# Nanobody mutations against a HigA family antitoxin

A single phenylalanine is the only aromatic residue in the patch studied here, on a HigA family addiction module antitoxin from Propionibacteriaceae. Around it lie aliphatic side chains, and close by sits a cluster of glutamates. A binder for this patch therefore has to deal with grease and negative charge side by side.

Target sequence: MTTLGATVAAPIHPGEILMEELLIPLGISQRRLSVATGLSLQEISELVHCKCRITSDLAHRLAAYFGTSDQFWFDLQDSYDLESAEAACLC

The binder was a nanobody, a single antibody domain that reaches its target mostly through three loops, CDR1 to CDR3.

Starting nanobody: QVQLQESGGGLVQPGGSLRLSCAASGDISDMKSVGWYRQAPGHQRELVAVKYKRRPPGYTESVKGRFTISRDNARKMVYLQMNSLKPEDTAVYYCNANPSLLALLYGGEGEYWGQGTQVTVSS

In silico complex, binder last:
């Protein structure tokens, strides 16, 4: 069975994927992520609180650290944008 | 592994209220989402409500303001309070839980579903 419609009613931001699917299960703190990726704590905080978009720089750094493709992050942002008219932010 | 069992469905007059309950066989505190879906005869199953761990719930437009999803992890329950019921709310209602947001995004492994409970709103 599918869960079609859930992401329309409550779209899933890439920051929620970062927090719930990567940081929490792997036991990685935001500080550790900051040191490893070179992203500032402020940038990471904004992303996990769904206050900014995945930029090319964010996608590249996260992909390198977690071993995903850059496209994984771009696809998450595209899905969020399609399902939501909610505010975008610049990081 | 989690098994879900719905209850609380039934026949109700328009304008009435029902509270659906979904009992889980195990701990649901780590589920990344819980939700309610419904399927009317001749229609595809549609989302009614979804609740994530830390965000406000989402609702399909036709039920906003009338339905409220909640979860009680200590009691292993998910609820749907349905107020101001209309004949178009008639459907089988299914409880759903997902251990992964990626499963929710892409549809797949880890989804848990109940067997459904009938709600009938007759004029």
């Amino acid at each position: 069975m599918t869960t079609l419609g859930a992401t329309v009613a409550a779209p899933i931001h890439p920051g929620e994927i970062l927090m719930e699917e990567l940081l929490i299960p792997l036991g990685i703190s935001q500080r550790r992520l900051s040191v490893a990726t070179g992203l500032s704590l402020q940038e990471i905080s904004e992303l996990v609180h769904c206050k900014c978009r995945i930029t090319s720089d964010l996608a590249h750094r996260l992909a390198a650290y977690f071993g995903t493709s850059d496209q994984f992050w771009f696809d998450l942002q595209d899905s969020y944008d399609l399902e939501s008219a909610e505010a975008a932010c610049l990081c | 592994q989690v098994q879900l069992q719905e209850s609380g469905g039934g026949l109700v007059q328009p304008g009435g209220s029902l509270r659906l309950s979904c009992a889980a066989s195990g701990d649901i505190s780590d589920m990344k989402s819980v939700g309610w879906y419904r399927q009317a005869p001749g229609h595809q199953r549609e989302l009614v409500a979804v609740k994530y761990k830390r965000r406000p719930p989402g609702y399909t437009e036709s039920v906003k303001g009338r339905f409220t999803i909640s979860r009680d992890n200590a009691r292993k329950m998910v609820y749907l309070q349905m107020n101001s019921l209309k004949p178009e709310d008639t459907a089988v209602y299914y409880c759903n839980a997902n251990p992964s947001l990626l499963a929710l995004l892409y549809g797949g492994e880890g989804e848990y579903w109940g067997q459904g409970t009938q709600v009938t709103v007759s004029s």

Both chains are numbered sequentially from their first residue, so nanobody positions do not follow an antibody numbering scheme. The phenylalanine is the target's Phe72. Its neighbors include Ile17 and Leu76, the glutamates are Glu16, Glu20 and Glu21, and a nearby loop runs from Ala9 to Ile12.

In the starting model, the nanobody's Lys32 (CDR1) and Arg54 (CDR2) paired with Glu20, and Arg55 (CDR2) paired with Glu16. Leu101 and Leu102 (CDR3) covered Ile17, with Leu102 also reaching Phe72. Both the structures and the effects on binding described here were computed by a structure prediction model; none was measured in a laboratory.

Each mutant below was built on the incumbent, the best design up to that point, and compared with it.

## Y52I

This mutation in CDR2 made predicted binding stronger, and Ile52 was carried forward. Tyr52 had hydrogen-bonded to the backbone of the target's Ala10 and lain against Ala10 and Ile12. Ile52 kept only the contact with Ile12, while the nanobody's Lys32 gained a salt bridge with Glu21. An aliphatic side chain probably suits Ile12 well enough to make up for the lost hydrogen bond.

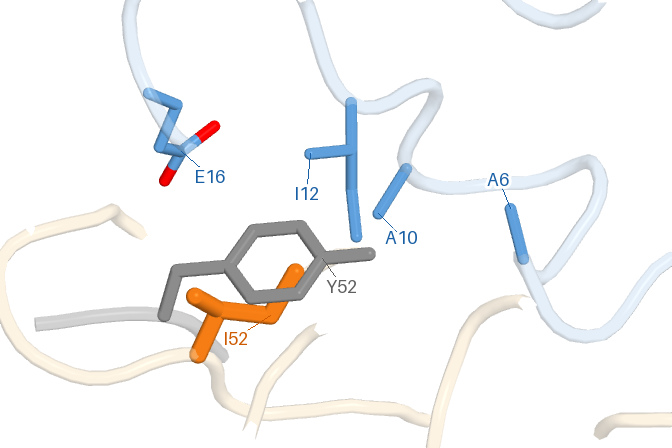
Close-up of Y52I, with the old side chain in gray, the new one in orange and target residues Ala6, Ala10, Ile12 and Glu16 in blue. Throughout, dashed lines are the polar contacts of just the one model drawn; only those that persist from model to model count as bonds in the text.

## K32E, L101F, L102I and I52M

With these four mutations together, predicted binding was far weaker, so the incumbent stayed. Lys32 had paired with Glu20 and Glu21, Ile52 had touched Ile12, and the two CDR3 leucines had covered Ile17. The model found no reliable placement for the mutant, so there are no new contacts to compare. K32E put a negative charge where the target is already negative, and repulsion is a likely contributor, but the four effects cannot be separated.

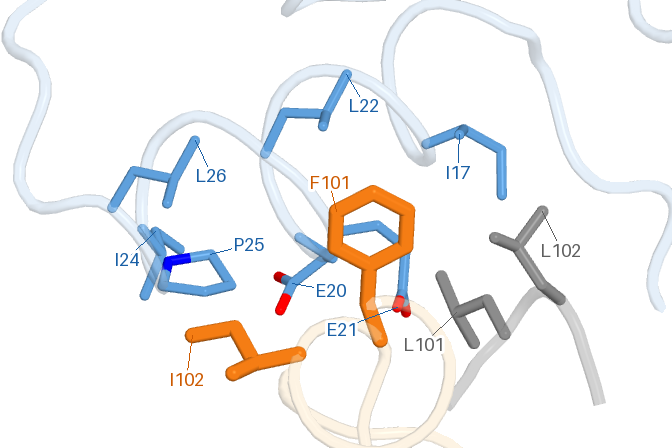
Close-up of L101F and L102I, with the mutant laid onto the earlier design's pose, near target residues Ile17, Glu20, Glu21, Leu22, Ile24, Pro25 and Leu26.

## S100I and L101K

Computed binding went down with this CDR3 pair, and neither mutation was kept. Ser100 had only grazed Glu21. Leu101 had done much more, lying against Ile12, Glu16, Ile17, Glu20 and Glu21 while its backbone hydrogen-bonded to Glu21. In the mutant the nanobody sat differently, and neither new residue held a steady contact with the target. Lysine's charge may fit poorly against the isoleucines that Leu101 had covered, although S100I could have contributed too.

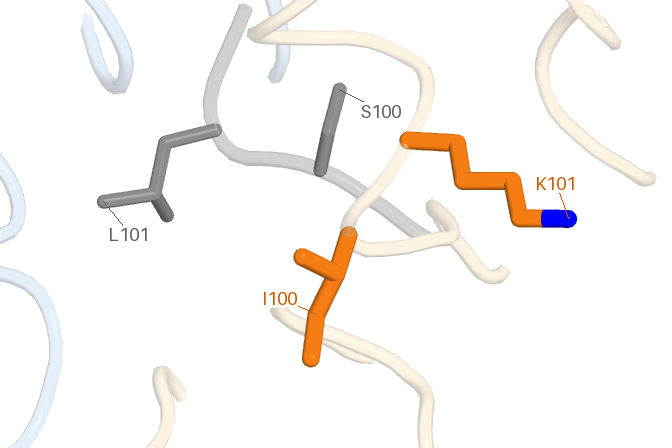
Close-up of S100I and L101K, with the old binder laid onto the new pose and no target residue close enough to be drawn.

## R54K, G58A, Y59L and L101I

Predicted binding was weaker for this mutant, and the incumbent was retained. Lys54 still paired with Glu20, and Ile101 kept every contact Leu101 had made. Ala58 lay against Ala9, which Gly58 had only brushed, whereas Leu59 lost the slight touch Tyr59 had there. Elsewhere, Arg55 gained a hydrogen bond to the backbone of Ala10, but Lys32 lost its salt bridge with Glu21 and Ile52 its contact with Ile12. Those two losses may explain the drop; which mutation caused them is unclear.

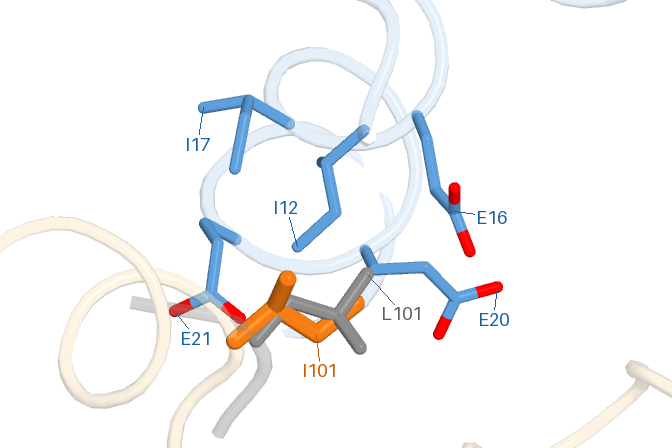
Close-up of L101I, near target residues Ile12, Glu16, Ile17, Glu20 and Glu21.

## R54T

Changed on its own, this CDR2 position gave weaker predicted binding, and Arg54 stayed. The arginine had lain along Glu20 and formed a salt bridge with it. Thr54 merely skimmed Glu16 and Glu20. Threonine is short and uncharged, so the lost charge pairing is the likeliest reason.

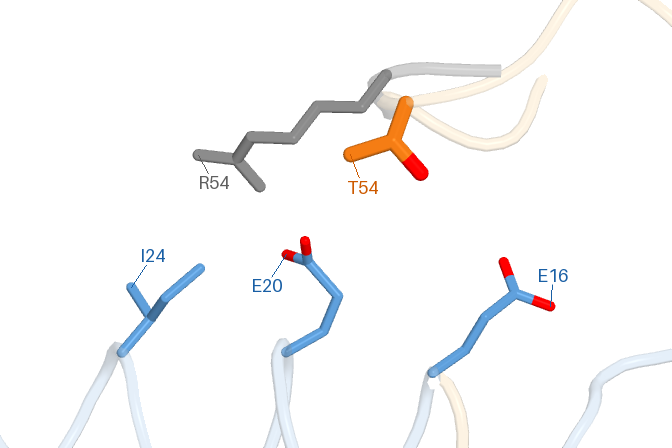
Close-up of R54T, near target residues Glu16, Glu20 and Ile24.

## K32H, S100R, L101M and L105M

Computed binding fell a long way with this set, and none of it was adopted. Lys32 had held Glu20 and Glu21, Leu101 had covered Ile12 and Ile17 among others, and Leu105 had also rested on those two isoleucines. The mutant had no dependable pose. Histidine is a weaker carrier of positive charge than lysine, which may have loosened the hold on the glutamates, but the set does not show how much each mutation mattered.

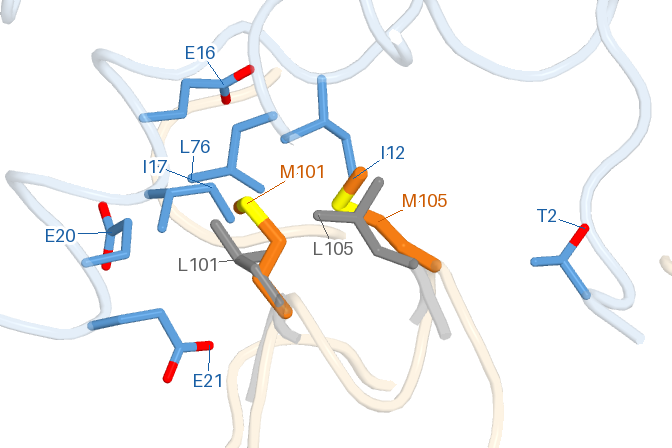
Close-up of L101M and L105M, near target residues Thr2, Ile12, Glu16, Ile17, Glu20, Glu21 and Leu76.

## L104Y and Y106W

This CDR3 pair made predicted binding stronger, and both mutations joined the incumbent. Leu104 had only brushed Ala6 and Ile12, while Tyr104 lay firmly against Ile12. Tyr106 had touched Leu76; Trp106 covered Phe72, Asp75 and Leu76 and hydrogen-bonded to Ser79. There were costs: Lys32 lost its salt bridge with Glu20, Ile52 its contact with Ile12, and Leu105 its contact with Ile17. The larger aromatic surface at 106 plausibly outweighed them, though the two mutations were not tested apart.

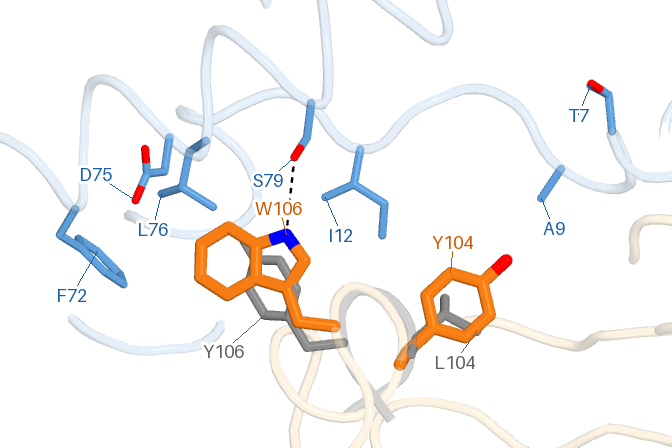
Close-up of L104Y and Y106W, near target residues Thr7, Ala9, Ile12, Phe72, Asp75, Leu76 and Ser79.

## L101R

This single mutation left predicted binding far weaker, and Leu101 remained. The leucine had touched Ile12, Glu16, Ile17, Glu20 and Glu21, with its backbone hydrogen-bonded to Glu21. With Arg101 the model could not settle on a trustworthy pose. Three glutamates nearby might seem to invite an arginine, but the position also faces two isoleucines, and a bulky charged side chain is probably a poor match for them.

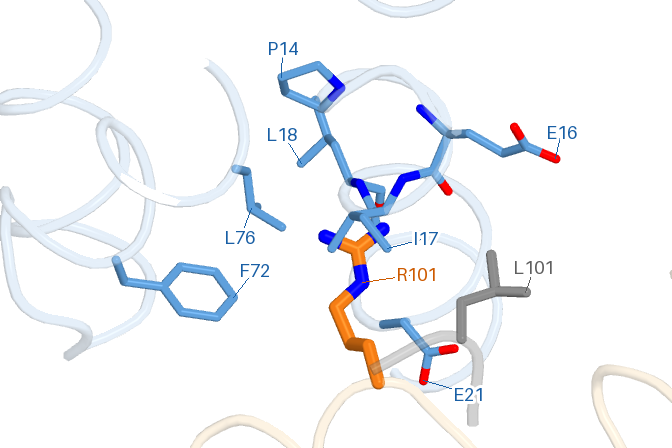
Close-up of L101R, with the mutant laid onto the earlier design's pose, near target residues Pro14, Glu16, Ile17, Leu18, Glu21, Phe72 and Leu76.

## R55I, Y59S, L101F and Y104H

Together these mutations sent computed binding down sharply, and the incumbent was unchanged. Arg55 had been busy: it hydrogen-bonded to the backbone of Ala10 and Pro11, lay against Ala10 and paired with Glu16. Tyr104 had covered Ile12, and Tyr59 had only brushed Val8. No reliable pose emerged for the mutant. Isoleucine cannot replace arginine's charge, so losing the Glu16 pairing may have hurt, but the other three changes are equally open to blame.

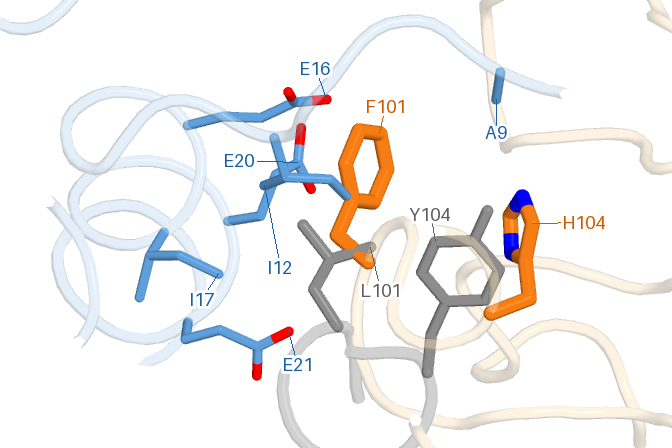
Close-up of L101F and Y104H, with the mutant laid onto the earlier design's pose, near target residues Ala9, Ile12, Glu16, Ile17, Glu20 and Glu21.

## R54P, Y59F, L101F and Y104F

Predicted binding was far weaker here as well, and nothing was carried over. Much of the interface nevertheless survived. Phe104 still lay against Ile12, Phe101 kept all of Leu101's contacts except Glu16, the backbone of Phe59 hydrogen-bonded to that of Val8, and Val50 gained contact with Val8. However, Pro54 lost the salt bridge with Glu20, and Lys32 lost both its hydrogen bond to the Glu20 backbone and its salt bridge with Glu21. Weaker charge pairing is the most visible deficit, though no single mutation can be held responsible.

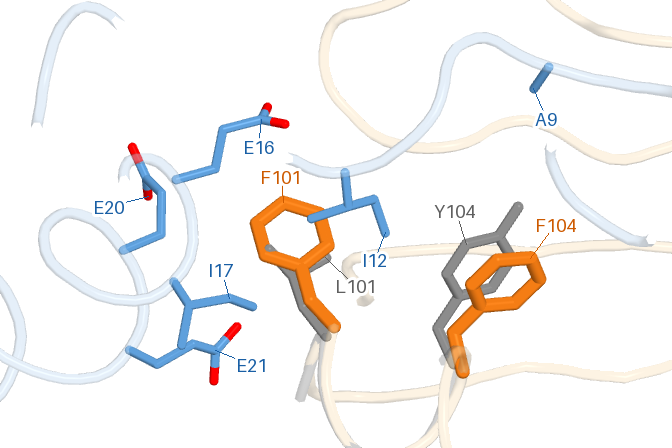
Close-up of L101F and Y104F, near target residues Ala9, Ile12, Glu16, Ile17, Glu20 and Glu21.

## G58R

Computed binding went down with this lone CDR2 mutation, so Gly58 stayed. The glycine had only grazed Val8. Arg58 hydrogen-bonded to the backbone of Ala9 and lay against Ala10, while Arg54 lost its packing against Glu20. The new contacts may have come at the expense of Arg54's fit.

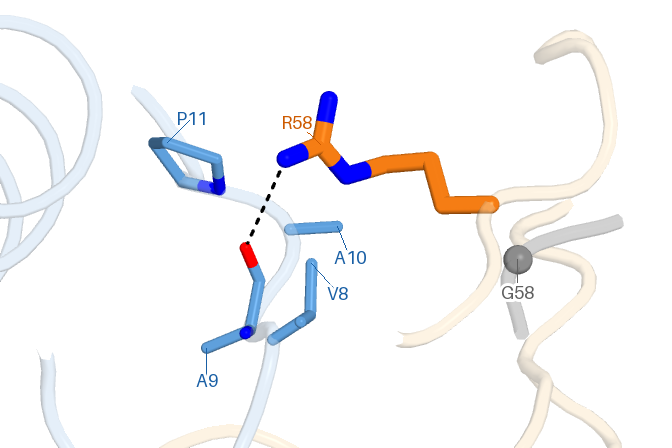
Close-up of G58R, near target residues Val8, Ala9, Ala10 and Pro11.

## I52Y

Restoring the starting residue at position 52 made predicted binding far weaker, and Ile52 was kept. By now Ile52 made only light contact with Ala9, Ile12 and Glu16. Tyr52 touched Ala10 and Ile12 just as lightly, the nanobody shifted, and Arg55 packed against Glu16. These contacts do not account for so large a drop; the tyrosine's extra size may have forced the shift.

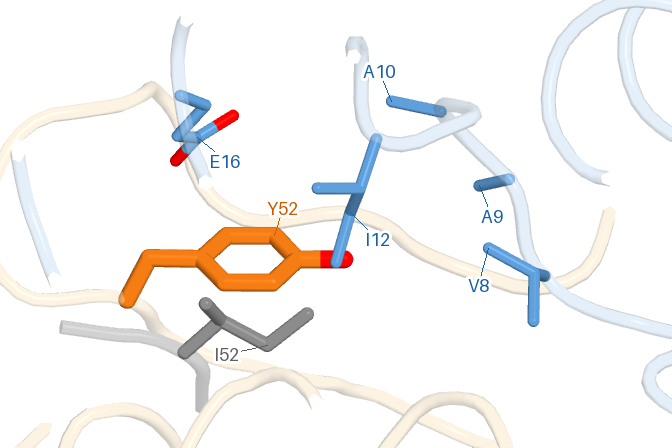
Close-up of I52Y, near target residues Val8, Ala9, Ala10, Ile12 and Glu16.

## G58Y, L101N, L102I and L105W

With this combination, computed binding dropped steeply, and the incumbent held. Three of the four changes fell on CDR3 leucines: Leu101 on Ile12, Ile17 and the glutamates, Leu102 on Ile17 and Phe72, and Leu105 on Ile12. The mutant was left without a credible pose. Asparagine is polar and probably suits the isoleucines less well than leucine does, but the mutations were not separated.

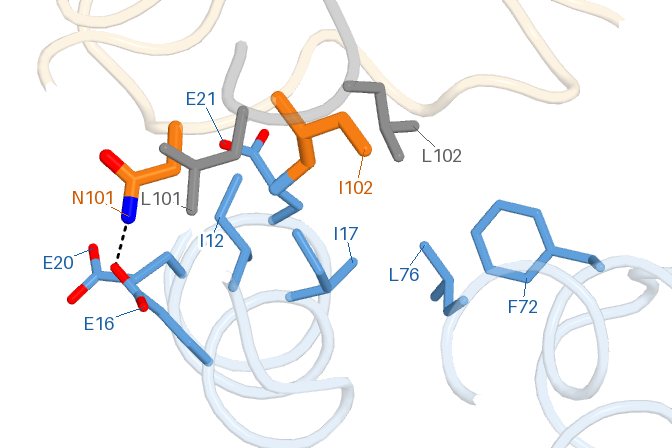
Close-up of L101N and L102I, near target residues Ile12, Glu16, Ile17, Glu20, Glu21, Phe72 and Leu76.

## I52Y, R55K, L102I and L105I

Predicted binding was far weaker for this mutant, and all four incumbent residues remained. Arg55 had held the backbone of Ala10 and Pro11 and paired with Glu16, Leu102 had covered Ile17 and Phe72, and Leu105 had rested on Ile12. Again the model gave no pose to rely on. I52Y had already caused a large drop alone, so the other three changes, all chemically mild, cannot be judged from this result.

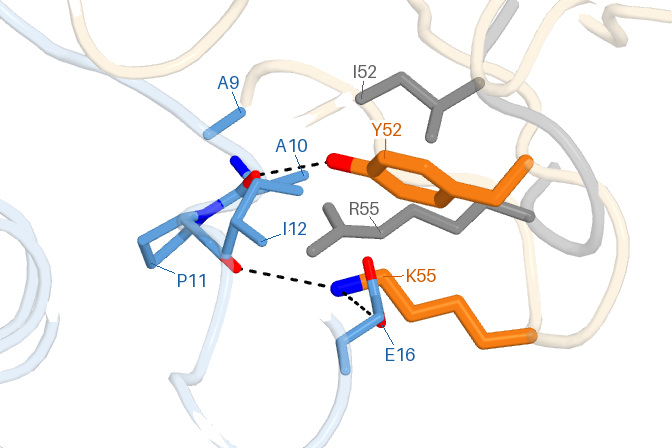
Close-up of I52Y and R55K, near target residues Ala9, Ala10, Pro11, Ile12 and Glu16.

## M31F, V34M, E109D and E111N

Computed binding went up with this group, and all four mutations were carried forward. Positions 31 and 34 are in CDR1, 109 and 111 in CDR3. None of the four residues had a steady contact with the target, before or after. The contacts therefore offer no explanation, and the gain belongs to the group as a whole.

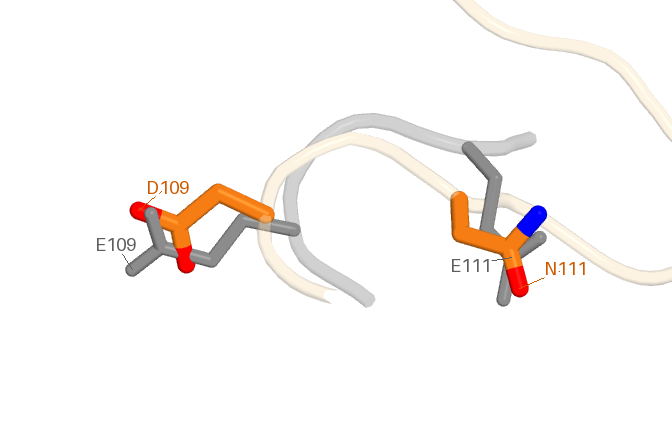
Close-up of E109D and E111N, with no target residue close enough to be drawn.

## V50F and S100Q

Predicted binding was weaker with this pair, and the incumbent stood. Val50, in CDR2, had only brushed Val8 and Ala9, whereas Phe50 lay against Ile17, Glu21 and Phe72. Gln100 grazed Glu20 where Ser100 had grazed Glu21. The nanobody also adopted a different pose, so Phe50's added contacts came with a rearranged interface. The bulk of phenylalanine may have driven that change, but S100Q was altered at the same time.

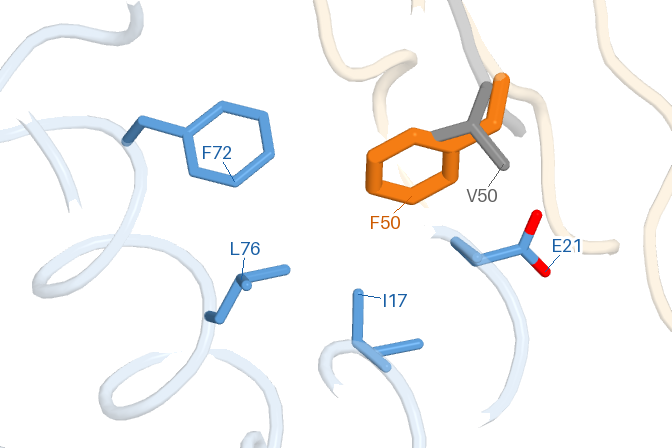
Close-up of V50F, with the old binder laid onto the new pose, near target residues Ile17, Glu21, Phe72 and Leu76.

## I52Y, Y104L, W106F and N111D

This set brought a large fall in computed binding, and none of it was retained. Two of the changes, I52Y and Y104L, restored starting residues. Tyr104 had covered Ile12, and Trp106 had spanned Phe72, Asp75 and Leu76 with a hydrogen bond to Ser79; Asn111 had no steady contact. No firm pose was found. Phenylalanine is smaller than tryptophan and cannot form a side-chain hydrogen bond, a plausible handicap at 106, but I52Y alone had already been costly.

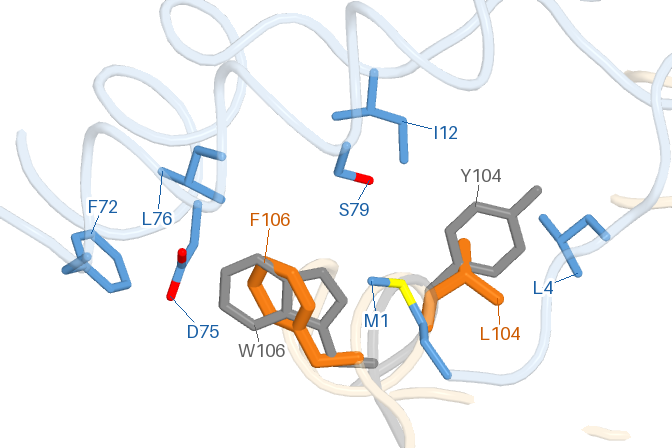
Close-up of Y104L and W106F, near target residues Met1, Leu4, Ile12, Phe72, Asp75, Leu76 and Ser79.

## R54K, Y59F, Y104G and L105F

Predicted binding was far weaker with these four, and the incumbent was unchanged. The nanobody took up a different pose. Lys54 only skimmed Ala9 instead of pairing with Glu20, Phe59 brushed Phe72, and neither Gly104 nor Phe105 kept the steady contact with Ile12 that Tyr104 and Leu105 had made. Glycine has no side chain to cover Ile12, which may be part of the reason, but the blame cannot be divided.

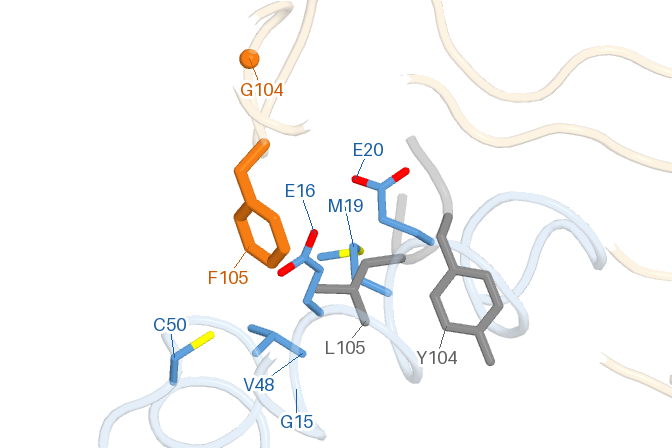
Close-up of Y104G and L105F, with the old binder laid onto the new pose, near target residues Gly15, Glu16, Met19, Glu20, Val48 and Cys50.

## The final design

The best design overall was the M31F, V34M, E109D and E111N mutant, which also carried Y52I, L104Y and Y106W. Its predicted binding was far stronger than that of the starting nanobody, and its modelled interface was a confident one. Whether it binds in reality is unknown.

Final nanobody: QVQLQESGGGLVQPGGSLRLSCAASGDISDFKSMGWYRQAPGHQRELVAVKIKRRPPGYTESVKGRFTISRDNARKMVYLQMNSLKPEDTAVYYCNANPSLLAYLWGGDGNYWGQGTQVTVSS

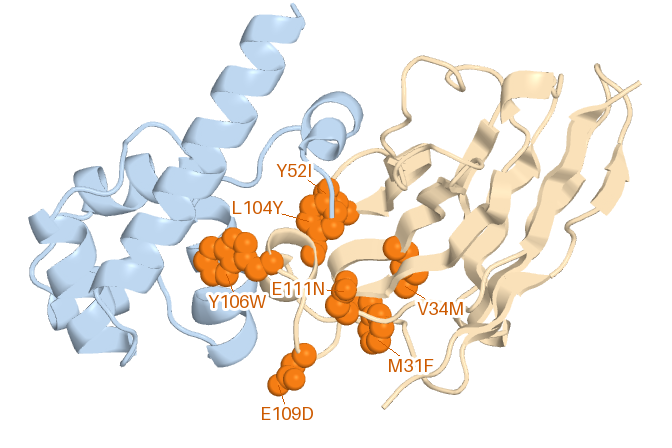
The whole final complex, with the target in pale blue, the binder in pale orange and the side chains that differ from the start as orange spheres.

## What this target wants from a binder

The predictions favored positive charge facing the glutamates. In the final model, Lys32 reached Glu20 and Glu21, Arg54 paired with Glu20, and Arg55 paired with Glu16 while holding the backbone of Ala10 and Pro11. The evidence is clearest at 54, where threonine alone weakened predicted binding. Changes at 32 and 55 were tried only in combinations, all of them far weaker.

They also favored a leucine at 101, against Ile12 and Ile17. Arginine alone was very costly there, and every combination that altered the position did worse, even when isoleucine preserved the contacts. Leu102, on Ile17 and Phe72, and Leu105, on Ile12, look worth keeping, though neither was tested alone.

Aromatic side chains were favored at 104, over Ile12, and at 106, where tryptophan spanned Phe72, Asp75 and Leu76 and reached Ser79. That support comes from a paired change. Aromatic bulk was not welcome everywhere: tyrosine at 52 was far weaker than isoleucine once 104 and 106 had changed, and phenylalanine at 50 came with a different pose and weaker predicted binding.

What the predictions advise against is negative charge near the glutamates, charged side chains at 101, and a large residue such as arginine at 58, even one that adds contacts. Residues away from the interface deserve attention too, since four such changes together strengthened predicted binding for reasons the contacts do not reveal.